# Side-chain changes in a nanobody designed against an Acidovorax antitoxin domain protein

The target was an antitoxin Xre/MbcA/ParS toxin-binding domain-containing protein from an unclassified Acidovorax.

Target sequence: MNRHSESPENVPTPSHANADTKLDTAVTERTLLQRDLFLRAAEVFGSEGPMWMAKPHDLLNGKSPKEHATNEAGCSKVRQILNSIEYGGVV

Starting nanobody, numbered sequentially: EVQLQASGGGLVQAGGSLRLSCAASRSTYIIIGTGWYRQAPGKQRELVASINLKGRTEYPDSVKGRFAISRDNAENTVYLQMNSLKPEDTAVYYCNTRTSQFRDFWGQGTQVTVSS

This is the structural model for those sequences.
């Protein structure tokens, strides 16, 4: 598993390979992060995980977890919600 | 929207047992937890048992060892088994569910009266 995308500290990067690699890496990392979120939701909800990922959520301003998880920050928020559900107490 | 039907209350002598049921309507929301609360006249409502999505349970010391919460996923129903009942357990008991969208729904209360 690749390390999660870290925000580039500097935009633009001087190297041609760095600019192209950053874009390709960001797309790949977003794809892996979203896939990882679906696996995580399945760990939490079982077969209902995909349904939860598709439904609007108030903590996501009415977006579904899938719609919100378009970047690393969005994926991190969705993961925090899943962790809260799995490890948090009731109420 | 989740509609809850609480039942099973009644009059029982001290040392007796009751089982409360909390049936949830079918919903597009996943229920991540259910809690039983009680409120005696003039007192604040207090949690007496909860069970989360993974089956983890919690009880306050006042009922620990006497009350047991359980869940039947096939019937969308959560039970509270109350054993060794004491007069101080007399209250209206309410169930609450929390959904995966972090919304809370409450059932109607069911009266439990424990006579000495």
């Amino acid at each position: 598993m690749n390390r999660h995308s870290e925000s580039p500290e500097n935009v633009p990067t001087p190297s041609h390979a760095n600019a192209d690699t950053k874009l390709d890496t960001a797309v790949t990392e977003r794809t892996l992060l979203q896939r990882d979120l679906f696996l995580r939701a399945a760990e939490v909800f079982g077969s209902e995980g995909p349904m939860w990922m598709a439904k609007p959520h108030d903590l996501l301003n009415g977006k579904s977890p899938k719609e919100h998880a378009t970047n690393e920050a969005g994926c991190s928020k969705v993961r925090q919600i899943l962790n809260s559900i799995e490890y948090g107490g009731v109420v | 929207e989740v509609q809850l039907q609480a039942s099973g209350g009644g009059l029982v002598q001290a040392g007796g047992s009751l089982r409360l049921s909390c049936a949830a309507s079918r919903s597009t929301y996943i229920i991540i937890g259910t809690g039983w609360y009680r409120q005696a006249p003039g007192k604040q409502r207090e949690l007496v048992a909860s069970i989360n999505l993974k089956g983890r349970t919690e009880y306050p010391d006042s009922v620990k060892g006497r009350f047991a919460i359980s869940r039947d996923n096939a019937e969308n129903t959560v039970y509270l088994q109350m054993n060794s009942l004491k007069p101080e357990d007399t209250a209206v008991y309410y169930c609450n569910t929390r959904t995966s969208q972090f919304r809370d729904f409450w059932g109607q209360g069911t009266q439990v009266t424990v006579s000495s």

All structures and binding outcomes described here were computed predictions, and none was measured experimentally.

1. Next to the starting design, which was the initial baseline, the S50L mutant was predicted to bind about equally well. Ser50 in the binder's CDR2 lay against Val90 near the target's C terminus, and leucine did the same. The larger hydrophobic side chain reached no new partner, and serine was retained.

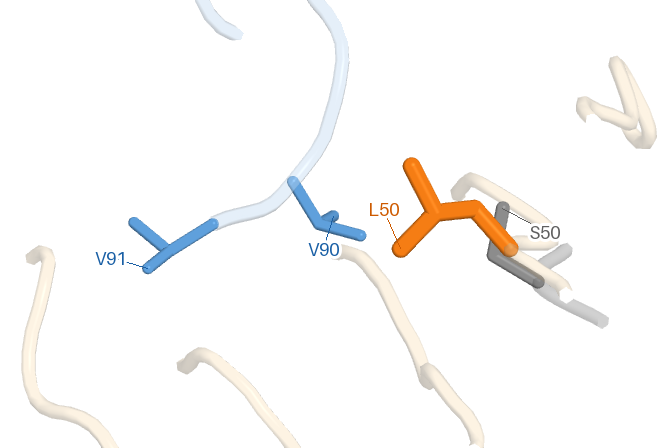
S50L beside target Val90 and Val91, with the old side chain in gray, the new one in orange and target residues in blue. The close-ups each come from a single predicted structure, whose polar contacts are dashed; the text follows the consensus of the predictions, so the two can differ.

2. With K54N+Q101Y, the nanobody was predicted to bind more loosely. In the baseline, Lys54 in CDR2 had hydrogen-bonded to the backbone of target Glu43 and Val44 and touched Val44 and Glu86. Gln101 in CDR3 had hydrogen-bonded to the backbone of target Pro56. The mutant could not be placed reliably, so the harm could not be assigned to either change, and both were dropped.

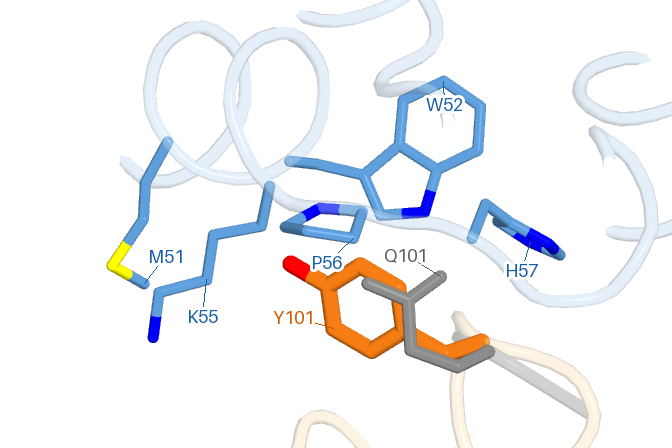
Q101Y with target Met51, Trp52, Lys55, Pro56 and His57.

3. On this prediction, R103L made little difference to binding. Arg103 in CDR3 had formed a salt bridge with target Asp58, which the uncharged leucine only grazed. The ion pair apparently contributed little, and the baseline stayed as it was.

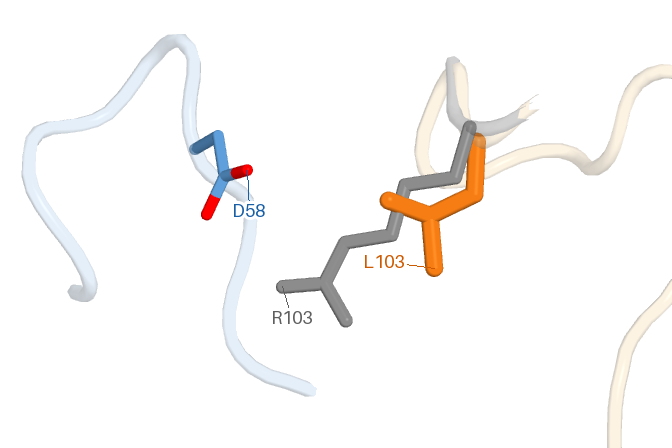
R103L with target Asp58.

4. With S100L, affinity was expected to fall sharply. Ser100 in CDR3 had rested against target Phe45 while its backbone hydrogen-bonded to Trp52 and His57. The leucine mutant gave no dependable model of the complex and was discarded. A bulky, nonpolar side chain may have been unable to fit where the loop approached the target so closely.

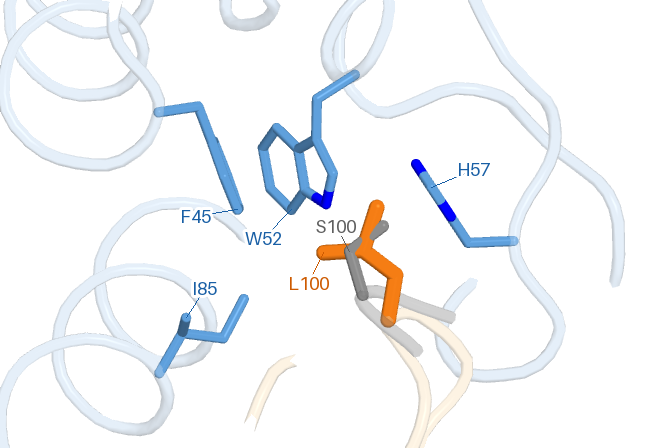
S100L among target Phe45, Trp52, His57 and Ile85.

5. R98W was a large predicted regression from the baseline. Arg98 in CDR3 had lain against the target's terminal Val91, but with tryptophan the binding position became uncertain. The rigid indole may have fitted poorly in a space that suited a flexible, charged chain. Arginine was kept.

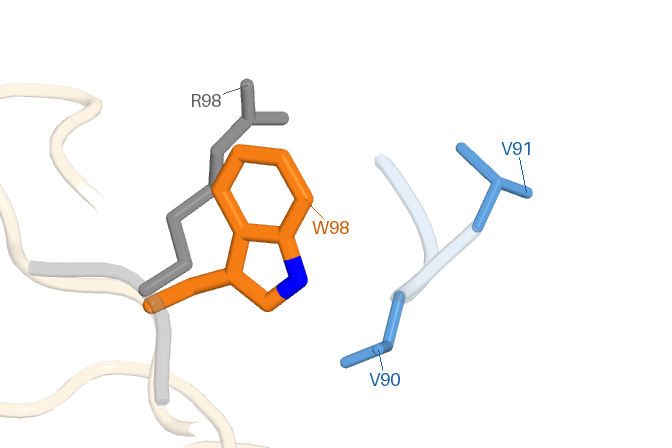
R98W near target Val90 and Val91.

6. The predicted effect of I30P was stronger binding. Ile30 in CDR1 had touched target Phe45, Glu48 and Met51, whereas proline touched only Phe45. Binder Tyr29 gained contact with target Lys55 and a hydrogen bond to the Pro56 backbone, and binder Leu53 reached Ile85. Binder Lys54 lost its hold on Val44, and Ser100 lost its backbone bond to Trp52. Proline restricts the backbone and may have favored a better-fitting CDR1 conformation. This mutant became the baseline.

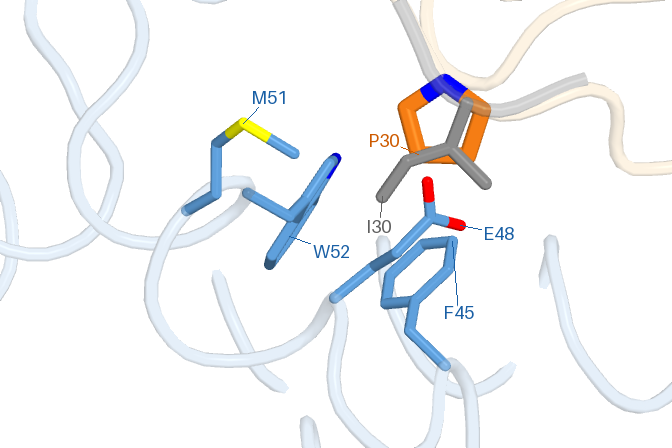
I30P with target Phe45, Glu48, Met51 and Trp52.

7. Next to the new baseline, the S100G+Q101H mutant was predicted to bind far worse. Glycine made backbone hydrogen bonds to target Trp52 and His57, but lacked the serine's side-chain bond to Trp52 and its contact with Phe45. Histidine still leaned on target His57 but lost the glutamine's bonds to the Pro56 and Asp58 backbone. Either loss of hydrogen bonding, or added flexibility in CDR3, could have been responsible. Neither change was kept.

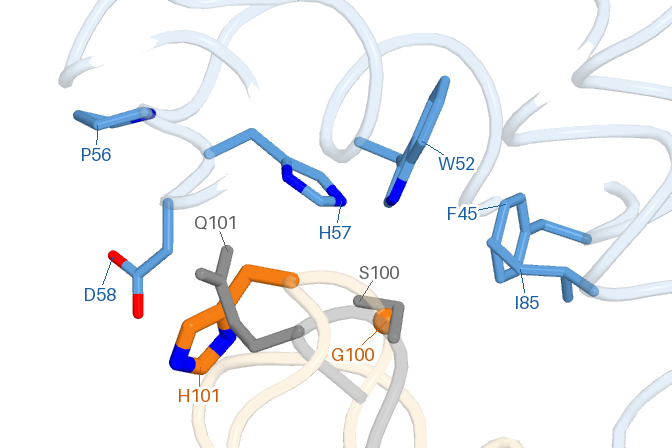
S100G+Q101H with target Phe45, Trp52, Pro56, His57, Asp58 and Ile85.

8. With E58N+S100D, the nanobody was predicted to bind more tightly. Binder position 58, in CDR2, had no consistent target contact as either residue. Asp100 kept the hydrogen bonds to target Trp52 and His57 and sat against Trp52 in place of Phe45. Binder Tyr29 lost its contacts with Lys55 and Pro56, and Gln101 lost its bond to Pro56. A carboxylate is a good acceptor for an indole NH, which could explain the gain, but neither change was tested alone. Both entered the baseline.

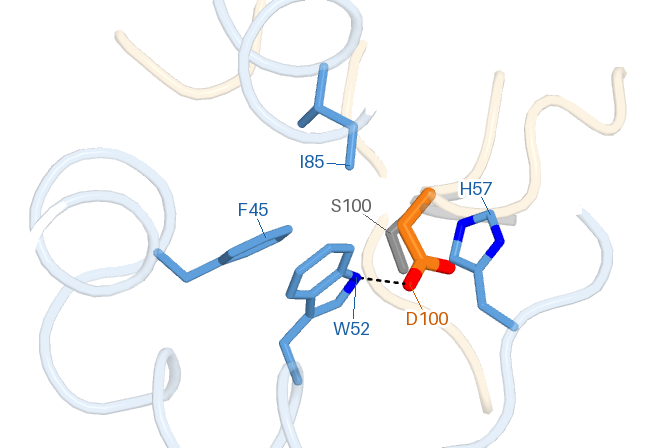
S100D among target Phe45, Trp52, His57 and Ile85.

9. On this prediction, N52K+Q101N weakened binding. Binder Asn52 in CDR2 had hydrogen-bonded to the backbone of target Glu86, while lysine bonded to that of Ile85 and Gly88. The shorter Asn101 bonded to target Asp58 but no longer lay against His57. Binder Tyr29 and Lys54 gained contacts with Asp58 and Glu43, respectively, but Pro30, Leu53 and Asp100 lost their packing against Phe45, Ile85 and Trp52. The new polar contacts apparently did not repay this loss, and the pair was dropped.

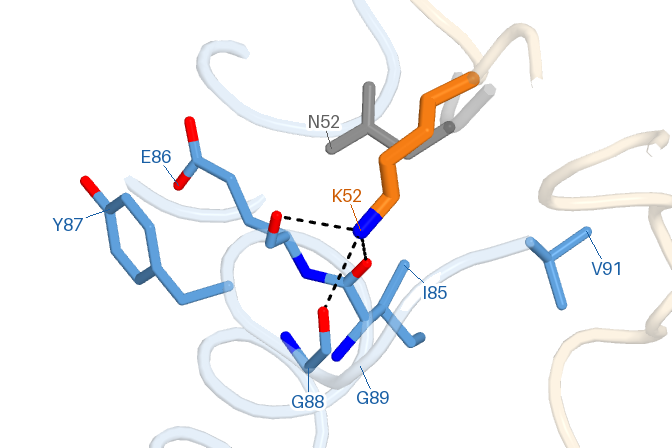
N52K beside target Ile85, Glu86, Tyr87, Gly88, Gly89 and Val91.

10. With T34D, affinity was expected to stay about level. Threonine and aspartate at this CDR1 position each only brushed target Val90, although binder Lys54 regained contact with Val44. The site seemed peripheral enough to tolerate a charge, and the baseline was unchanged.

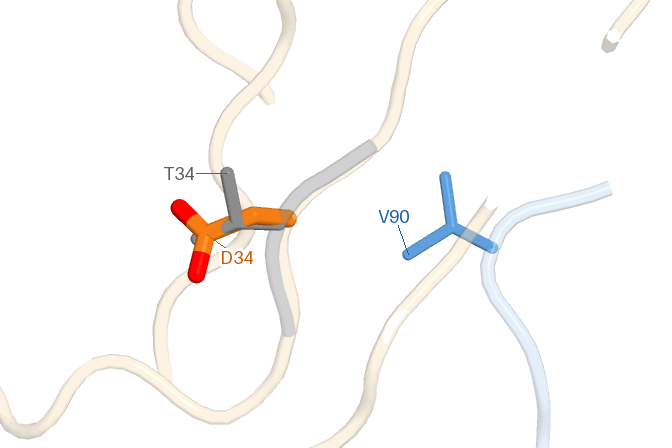
T34D near target Val90.

11. G35S+D100V was a large predicted step back from the baseline. Gly35 in CDR1 had scarcely reached target Val90, whereas Asp100 had been engaged with Trp52 and His57. No reliable complex emerged, and the mutant was discarded. Valine cannot form a side-chain hydrogen bond, so the result was consistent with the earlier leucine and glycine mutants, although Ser35 may also have contributed.

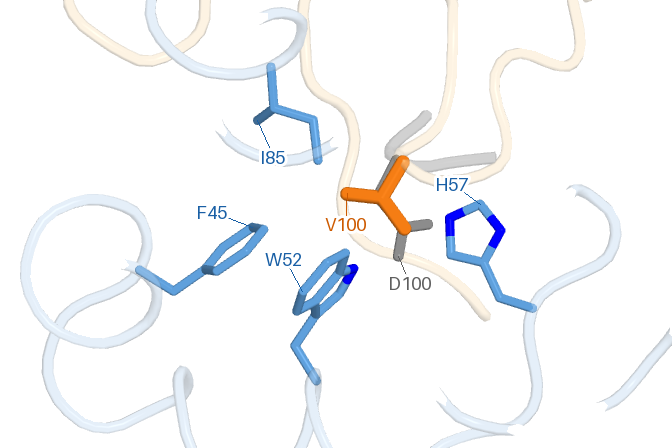
D100V among target Phe45, Trp52, His57 and Ile85.

12. The predicted effect of D104L was neither stronger nor weaker binding. Asp104 in CDR3 had rested against target Val91. Leucine made only a glancing contact with Val90, while binder Gln101 gained contact with Asp58. The added hydrophobic surface found little to bury itself against, and aspartate was retained.

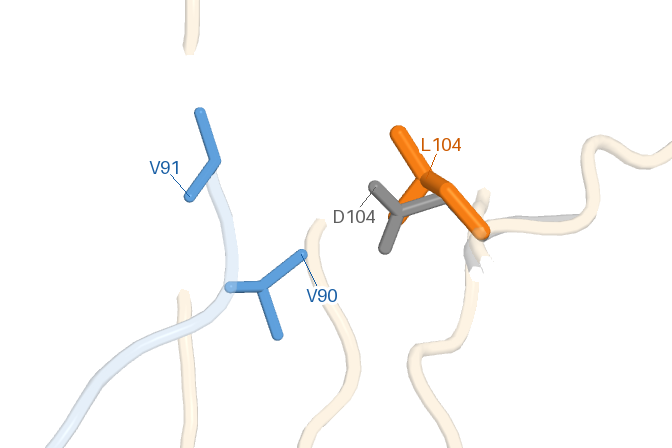
D104L near target Val90 and Val91.

13. Next to the baseline, the I32Q mutant was predicted to bind about as well. Glutamine preserved this CDR1 position's contact with target Ile85 and added hydrogen bonds to the Ile85 and Gly88 backbone. Binder Thr28 lost a backbone bond to target Lys55. The cost of removing water from a polar side chain may have offset the new bonds, and isoleucine stayed.

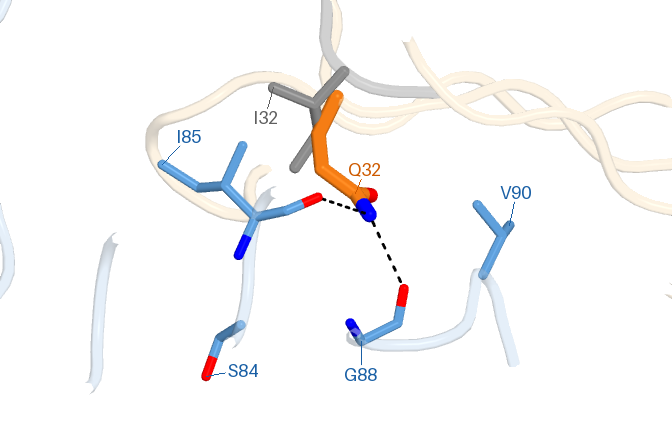
I32Q with target Ser84, Ile85, Gly88 and Val90.

14. With N96D+D104E, the nanobody was predicted to bind more loosely. In CDR3, Asn96 had lightly touched target Val90 and Val91, and Asp104 had contacted Val91. Neither replacement stayed in touch with the target. The binder's Thr28 bond to Lys55 and Leu53 contact with Ile85 also disappeared. Extra negative charge near the target's nonpolar tail and terminal carboxylate may have been unfavorable, but the changes were not separated. Both were dropped.

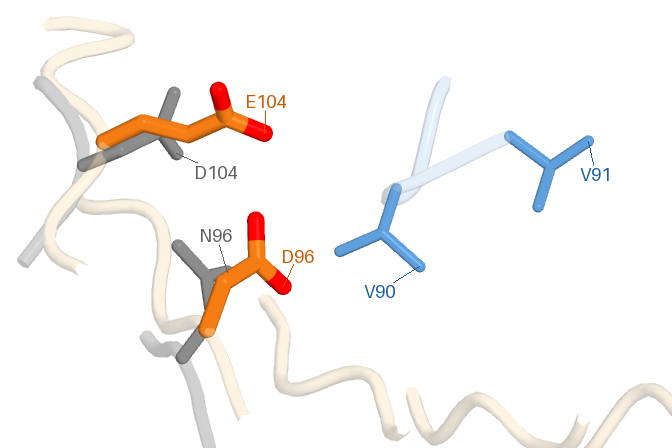
N96D+D104E near target Val90 and Val91.

15. On this prediction, L53G made binding weaker. Leu53 in CDR2 had covered a hydrophobic patch formed by target Val44, Phe45 and Ile85, all in helices. Glycine left the patch without a steady partner at this position, and a new contact between binder Gln101 and target Asp58 evidently did not compensate. Leucine was kept.

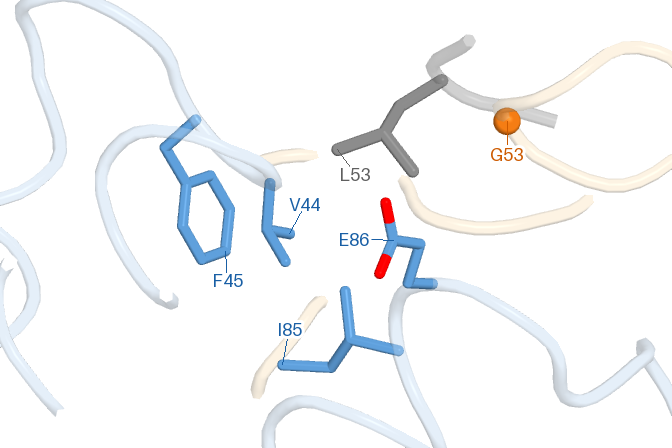
L53G facing target Val44, Phe45, Ile85 and Glu86.

16. With Q101T, affinity was expected to drop steeply. Gln101 had lain against target His57 and hydrogen-bonded to the Asp58 backbone, whereas threonine merely touched Asp58. Binder Phe102 also lost His57, Leu53 lost Ile85, and Thr28 lost its bond to Lys55. Glutamine's reach and amide group together seemed to suit this target loop, a reading consistent with the tyrosine, histidine and asparagine mutants. The baseline was retained.

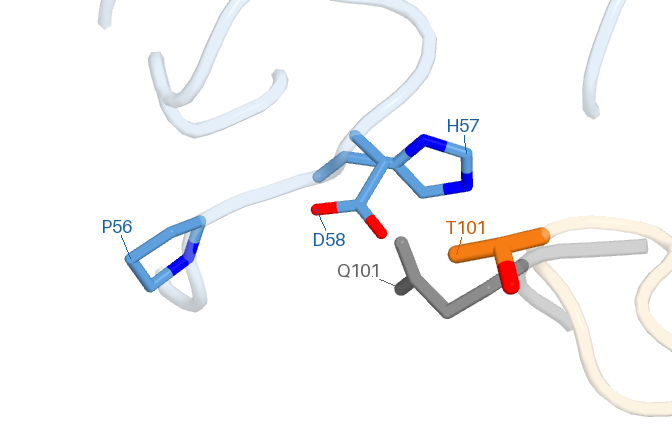
Q101T beside target Pro56, His57 and Asp58.

17. G33R was a predicted improvement on the baseline. Gly33 in CDR1 had only skimmed target Val90, and arginine made no lasting target contact. Elsewhere, binder Lys54 formed a salt bridge with target Glu86, Arg56 met Tyr87, and Phe102 reached Val91, while Thr28 lost its bond to Lys55. The benefit therefore appeared indirect, perhaps arising from a shift in the neighboring loops. This mutant became the baseline.

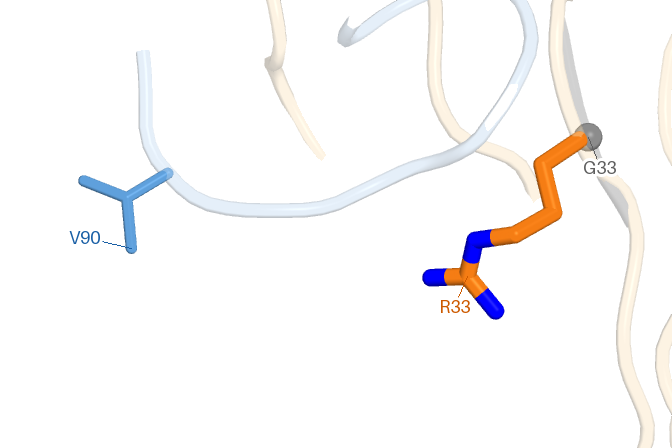
G33R near target Val90.

18. The predicted effect of Y29W was essentially unchanged binding. Tyr29 in CDR1 had made marginal contact with target Lys55, and the larger tryptophan settled against it more fully. The extra contact brought no clear benefit, and tyrosine was retained.

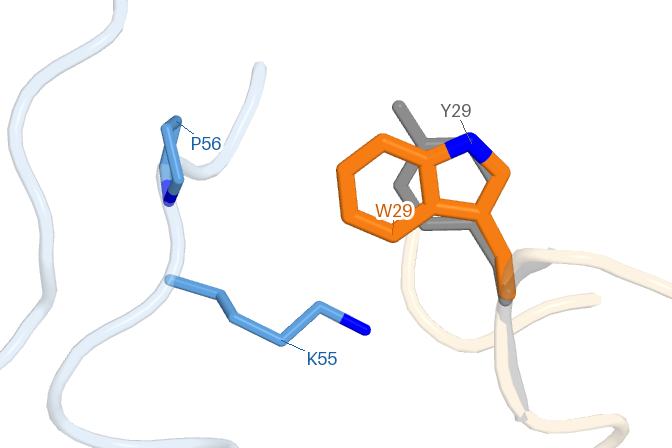
Y29W beside target Lys55 and Pro56.

The best design overall was mutant 17, which carried I30P+G33R+E58N+S100D. It was predicted to bind far better than the starting nanobody, and its interface was modelled with confidence.

Final sequence: EVQLQASGGGLVQAGGSLRLSCAASRSTYPIIRTGWYRQAPGKQRELVASINLKGRTNYPDSVKGRFAISRDNAENTVYLQMNSLKPEDTAVYYCNTRTDQFRDFWGQGTQVTVSS

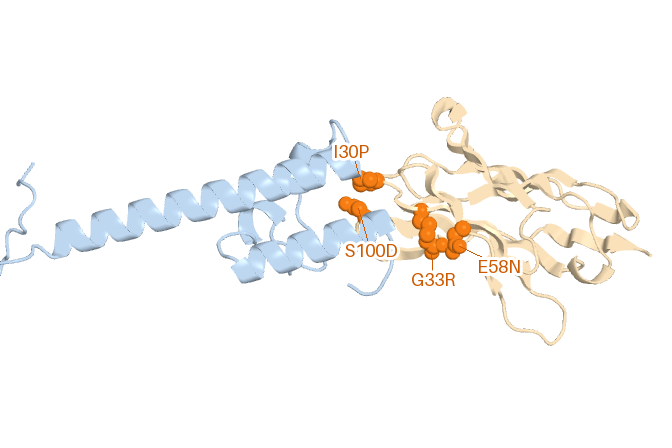
The final complex, with the target in pale blue, the binder in pale orange and side chains that differ from the start as orange spheres.

The predictions favored nonpolar cover for the target's helical patch at Val44, Phe45 and Ile85. Binder Leu53 spanned it, flanked by Pro30 and Ile32, although glutamine served equally well at position 32. Phe102, which was never varied, lay against target His57, Leu59, Ile81, Ser84, Ile85 and Val91.

Around this core, the predictions favored precisely placed polar groups. Binder position 100 did best with a short hydrogen-bonding side chain, aspartate or serine, facing target Trp52. Position 101 did best with glutamine against His57 and the Asp58 backbone. In CDR2, Asn52 and Lys54 engaged target Glu86, Lys54 also bonded to the Glu43 backbone, and Arg56 rested against Tyr87. Proline at binder position 30 and arginine at 33 were favored, apparently through effects on other contacts.

Changes at binder positions 29, 34, 50 and 103, and leucine at 104, offered no predicted gain. The predictions argued against removing the Leu53 side chain, placing tryptophan at 98, combining Asp96 with Glu104, putting a nonpolar residue at 100, or replacing Gln101.